Design review of a minibinder against an ABM domain-containing protein

The target is an ABM domain-containing protein from unclassified Nitrospirota.

Target sequence: MFAGFQTFECKQGKKFEMVMLWNSAILPELAKQSGCKGGLLLVDPESNKCMGIELWDDDVAASSFDTNGSFQKLAAKLTPVVTAPPERRQLQVMAQNVTQGT

Starting binder sequence: SEEEAEREIAKLEARFEDPKDRFLARALATLKGVDGLKELREEWEKGGGEKREEVIEALAQFNADKLGFDYEEALNYLRENPDRLERVLKKAVQ

Here is the predicted structure of the unmutated complex.
């Protein structure tokens, strides 16, 4: 399993709007991506620093999300609420025990 | 049933093109039920500022409790964007 990991900063006072966009614009499009296992938006309660995480079956699925332009298209949806474009890294998941709830 | 409720919420949500409107429509329908939205719209329209503030506070609290959002961030957005909430309520019951 591989993860896409992004760091970015939310504009002052825009955290709720970012969460609305994440839940209703980003996550539905992630669900359509081949090999996507889900996504998380993490927000530091003490600052405007944020992290995005997307999970993939393998390194090919995770890499294709970047190289086929899909990441850039989805990241652009956050332009109104972030101070700069998110920077994405690809990482391998080496251990987990997370049960995804709904 | 929960499956039936989710189908009704999904039908409502699909009527909105703007993702922020979809989010709010889903949140309202989850809080009040799709069938409760007509009464909520009527209360919103007939009520003064106090009634509208009650709806805004309830929705902000629901988002904080259910979805883990910061209550104050949700409250501030809803107070600053009452026109969006009103548009969503009006369209939801058409």

All structures here are predicted, and every binding outcome is computed from them rather than measured.

The first variant carries F69V, and there is reason to expect that it strengthens binding. In this binder loop, valine keeps the contacts that phenylalanine makes with target F16 and V19. Binder E73 also gains a contact with target G13 and a hydrogen bond to the K15 backbone, so the smaller side chain may let its neighbour settle closer. This variant becomes the working design.

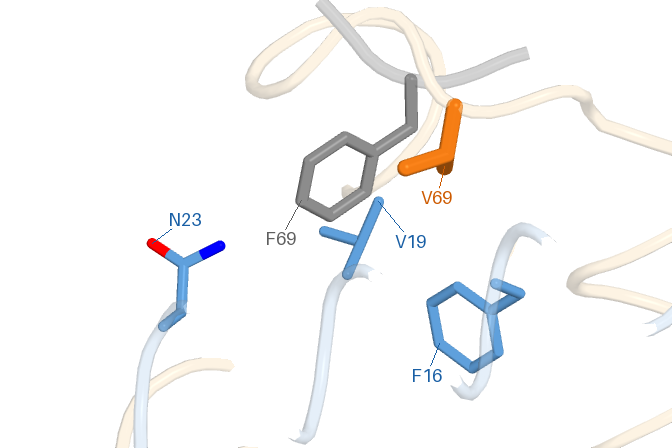
F69V beside target F16, V19 and N23, with the old side chain gray, the new one orange and target residues blue. Dashes in these pictures mark polar contacts in a single prediction; the text follows the consensus of the predictions, so the two can differ.

Bearing Y77V, the binder is predicted to bind much less strongly. The tyrosine on helix 5 lies against target F16, E17 and M20, whereas the valine variant has no reliable placement. Valine is probably too short to cover that surface, and Y77 stays.

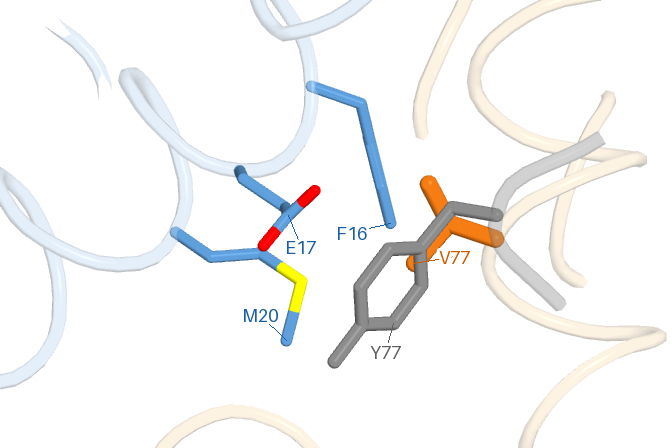
Y77V with target F16, E17 and M20.

Swap in K20F and A74V, and the design ends up a stronger binder in the prediction. On helix 2, F20 gives up the lysine's salt bridge to target E17 but still touches E17, M20 and L21. On helix 5, V74 meets target F16 as alanine does, and binder L67 gains a contact with target V19. Added nonpolar surface may explain the gain, though neither mutation can be credited alone. Both enter the working design.

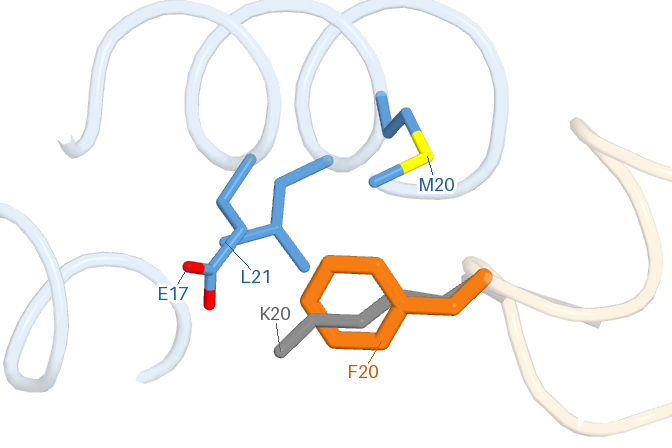
K20F beside target E17, M20 and L21.

Should the binder carry L24A and L67E, its predicted affinity falls sharply. L24 on helix 2 touches target M20, and L67 on helix 4 touches target F16 and V19. With both replaced, no dependable complex emerges. Lost packing, a charge beside nonpolar residues, or both could be responsible, and neither mutation is kept.

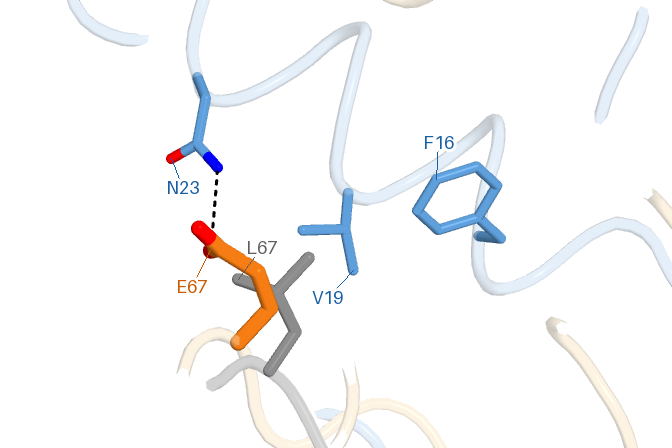
L67E near target F16, V19 and N23.

There is reason to expect that F62Y makes binding weaker. Neither ring at this helix 4 position holds a consistent contact with the target, so the contacts do not explain the loss. F62 remains.

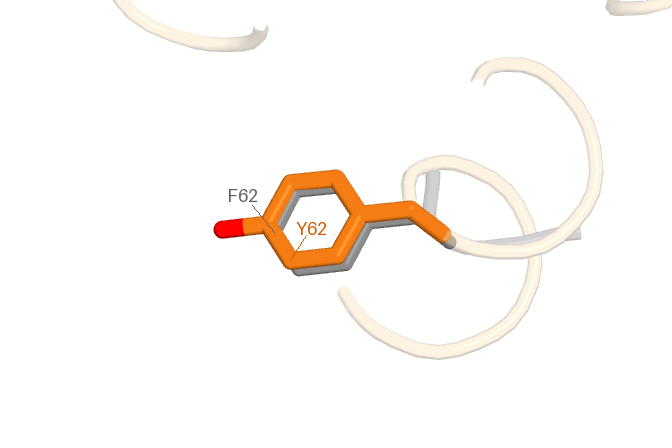
F62Y, with no target residue near enough to draw.

With E73A, the binder is expected to hold the target far less strongly. The glutamate on helix 5 rests against target G13 and K15 and hydrogen bonds to the K15 backbone. Alanine's side chain cannot make that bond, which may be why the binder's placement becomes uncertain. E73 is retained.

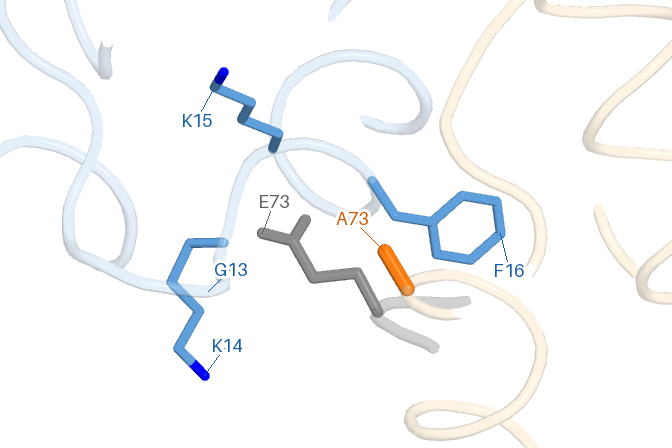
E73A beside target G13, K14, K15 and F16.

Swap in F20E and the result is a weaker predicted binder. Phenylalanine covers target E17, M20 and L21, while glutamate keeps only the M20 packing and brings a negative charge close to E17. Repulsion and reduced coverage are both plausible causes. The working design keeps F20.

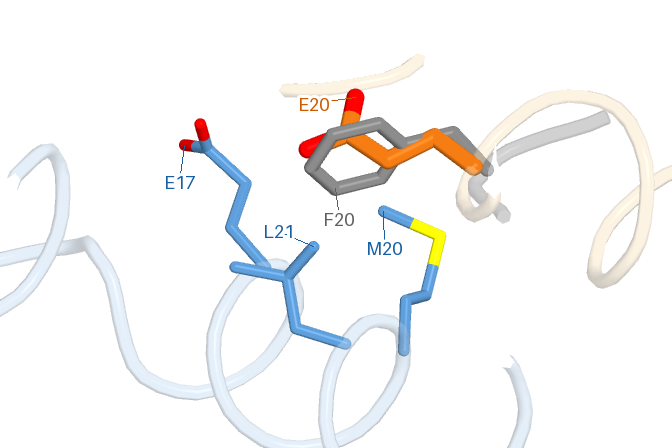
F20E with target E17, M20 and L21.

If the binder carries N63S and E73R, its computed affinity drops steeply. N63 on helix 4 normally touches target F16, and E73 bonds to the target backbone, but this variant finds no convincing bound arrangement. Serine shortens one side chain and arginine reverses the other's charge. Their effects cannot be separated, and both are dropped.

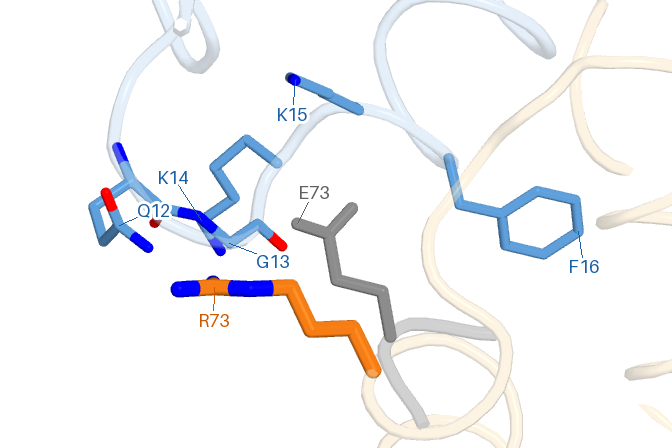
E73R laid onto the earlier design's pose, with target Q12, G13, K14, K15 and F16.

There is reason to expect that F20Y with E73L makes binding much weaker. The model cannot place this variant with confidence. Tyrosine preserves the ring that faces target E17, M20 and L21, whereas leucine removes the group that bonds to the target K15 backbone. The E73A result makes leucine the likelier cause, although F20Y is not tested alone. Neither is adopted.

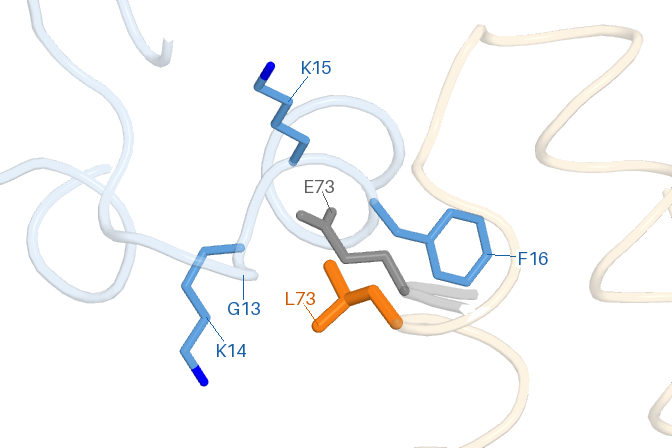
E73L laid onto the earlier design's pose, with target G13, K14, K15 and F16.

Bearing L24Q, the binder is modelled as binding far less strongly. Leucine's contact with target M20 gives way to an uncertain complex. Glutamine is similar in size but polar, which suggests that this spot beside the methionine needs a nonpolar side chain. L24 stays.

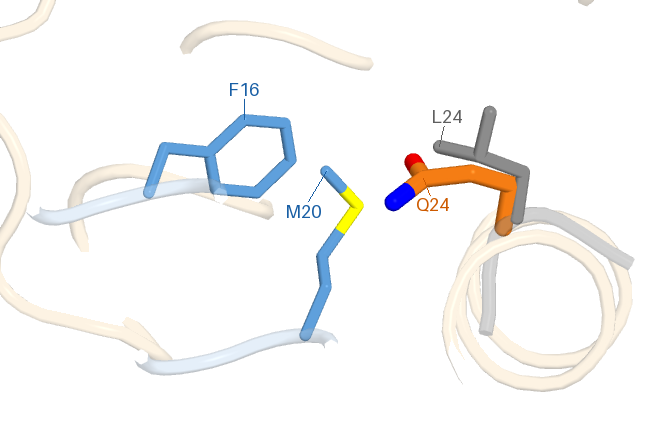
L24Q laid onto the earlier design's pose, beside target F16 and M20.

Swap in Y77L and the design ends up a much weaker binder by prediction. Tyrosine spans target F16, E17 and M20, while leucine, like valine, yields no trustworthy placement. Hydrophobicity alone seems insufficient, and the ring's reach, its flat shape or its hydroxyl may matter. Y77 is kept.

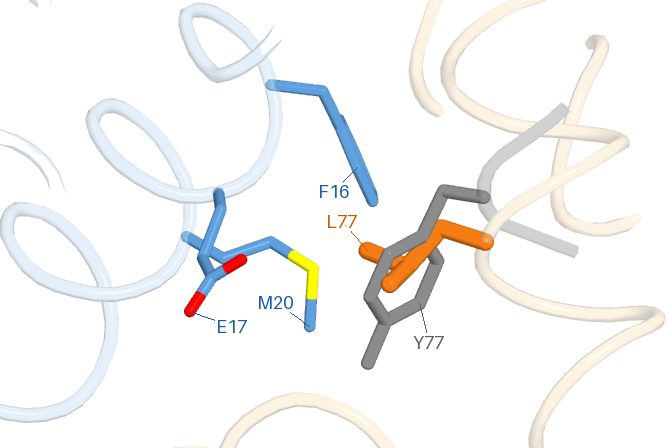
Y77L near target F16, E17 and M20.

Should the binder carry L67T, its affinity is predicted to rise. Leucine touches target F16 and V19, and threonine touches only V19. A smaller, partly polar residue may fit more easily beside the other side chains around F16, though the contacts alone do not account for the gain. T67 joins the working design.

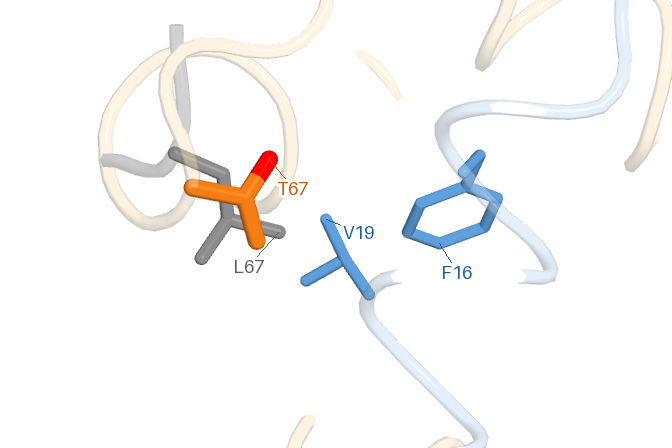
L67T beside target F16 and V19.

There is reason to expect that R22Y with V74E weakens binding greatly. On helix 2, R22 touches target S24 and hydrogen bonds to its backbone, while tyrosine makes no lasting contact. E74 only grazes target G13 and F16, in place of valine's packing against F16. The binder shifts: its P19 leaves target L21, S24 and A25, its F20 reaches target P80 and V81, and its F23 meets target L21. Either mutation could drive this, and both are set aside.

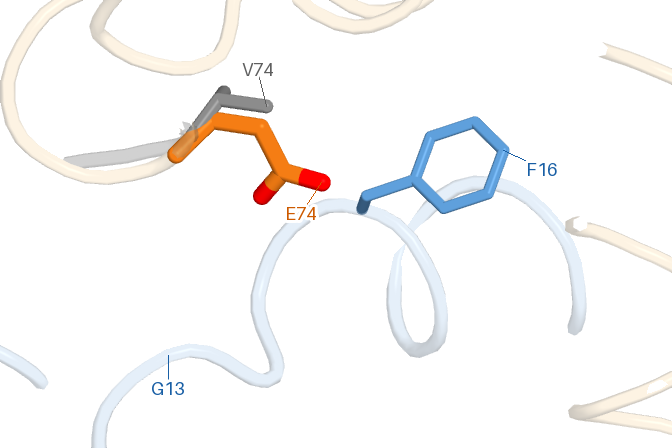
V74E with target G13 and F16, the old binder laid onto the new pose.

With E73Y, the binder is computed to bind far less strongly. In the working design, E73 now hydrogen bonds to the backbone of target K14, K15 and F16. A carboxylate suits the exposed amide groups at the start of a helix, and tyrosine probably cannot replace it. The variant has no well-defined position on the target, and E73 remains.

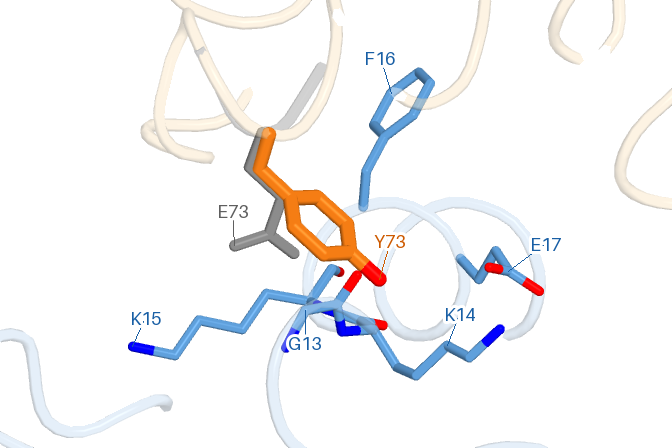
E73Y laid onto the earlier design's pose, with target G13, K14, K15, F16 and E17.

Put in L24F and the expected result is a weaker binder. The ring keeps leucine's contact with target M20 and adds target F16, but binder E73 loses its bond to the target K14 backbone. The extra bulk may disturb the fit nearby, so an added contact need not be a gain. L24 is retained.

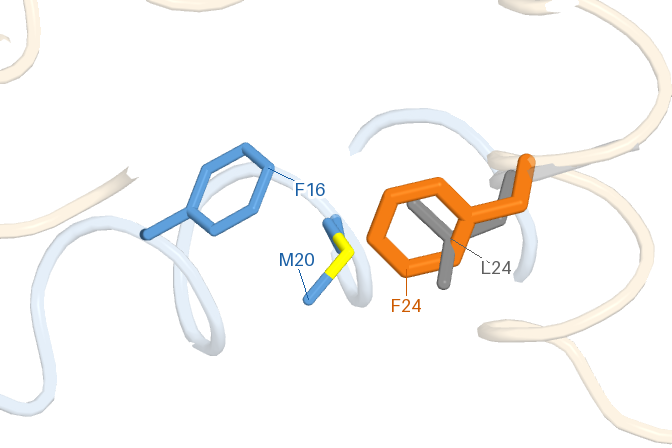
L24F beside target F16 and M20.

Should the binder carry the reversion V69F, its predicted affinity falls a long way. Valine touches target K15, F16 and V19, and restoring the ring leaves the complex uncertain. The starting design does accommodate F69, so later mutations, perhaps A74V, may have reduced the room for it. V69 stays.

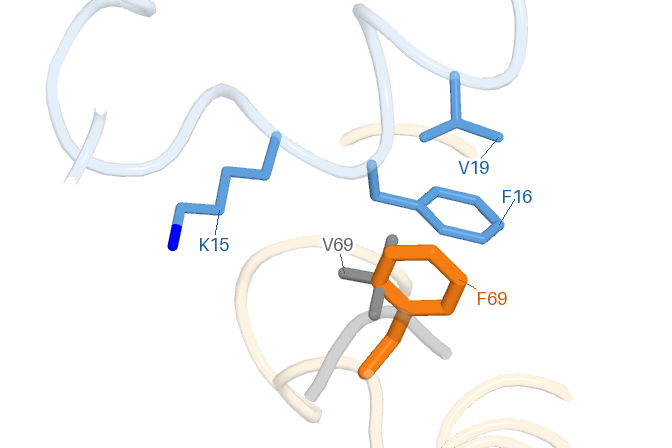
V69F with target K15, F16 and V19.

There is reason to expect that P19A with F23I, both on helix 2, makes binding much weaker. Proline touches target L21, S24 and A25, while alanine keeps only S24. Isoleucine touches target M20 and S24 but lacks phenylalanine's contacts with F16 and N23 and its backbone hydrogen bond to S24. Binder R22 also loses its bond to target S24, and binder Y77 leaves target M20. The smaller residues seem to loosen the wider interface, with the share of each unknown. Neither is kept.

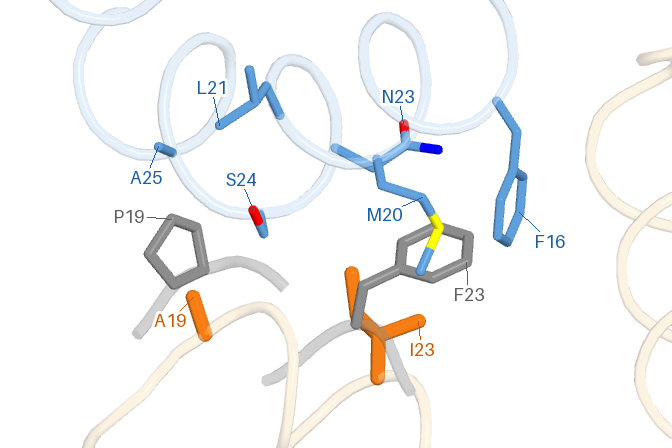
F23I and P19A with target F16, M20, L21, N23, S24 and A25.

Bearing N63A, the binder is predicted to bind much less strongly. Alanine still touches target F16, but binder P19 loses target L21 and A25, and binder F20 trades target L21 for F16. A new bond from binder E73 to the target G13 backbone apparently does not compensate. Asparagine may help keep helix 2 seated, and it remains.

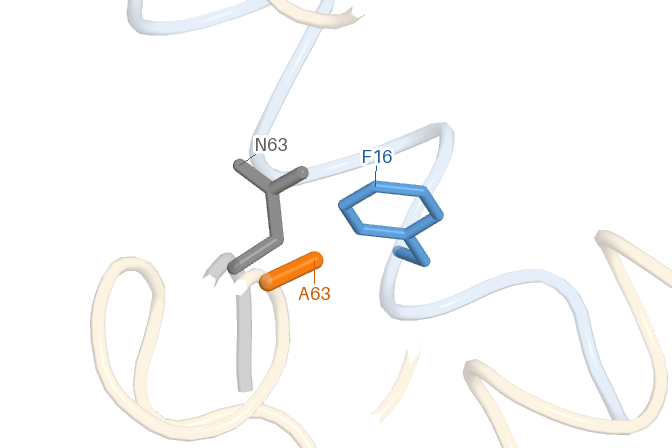
N63A beside target F16.

The best design overall carries K20F, L67T, F69V and A74V. It is predicted to bind far better than the starting design, and its interface is modelled with confidence.

Final binder sequence: SEEEAEREIAKLEARFEDPFDRFLARALATLKGVDGLKELREEWEKGGGEKREEVIEALAQFNADKTGVDYEEVLNYLRENPDRLERVLKKAVQ

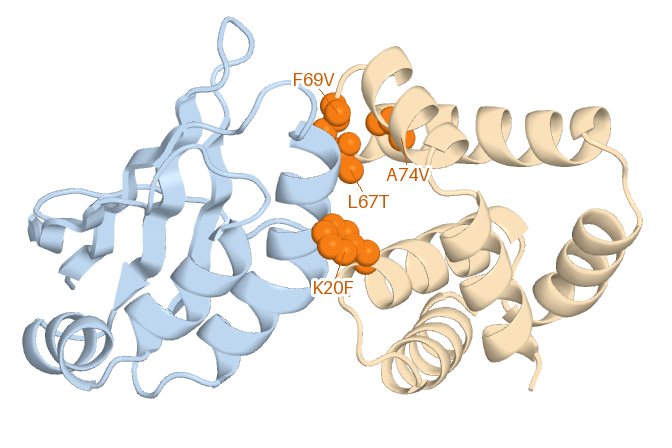
The final complex, with the target pale blue, the binder pale orange and side chains that differ from the start as orange spheres.

The predictions favor a binder that surrounds target F16, V19 and M20 with closely fitted, mostly nonpolar side chains and hydrogen bonds to the backbone at either end of that helical stretch. Binder E73 serves the K14 to F16 end, and every variant that replaces it fares far worse. Binder P19, R22 and F23 cover the S24 end, although the evidence for each comes only from paired mutations.

Between those ends, the predictions favor tyrosine at binder position 77, leucine at 24 and asparagine at 63, with compact residues at 67 and 69, here threonine and valine. Nonpolar F20 and V74 are favored as a pair, and F62 is preferred to tyrosine despite having no regular target contact. The changes to avoid are smaller aliphatic residues at 77, polarity or extra bulk at 24, a shorter side chain at 63, a ring at 69, and negative charge beside target E17 or, less certainly, against the side chains of target F16 and V19.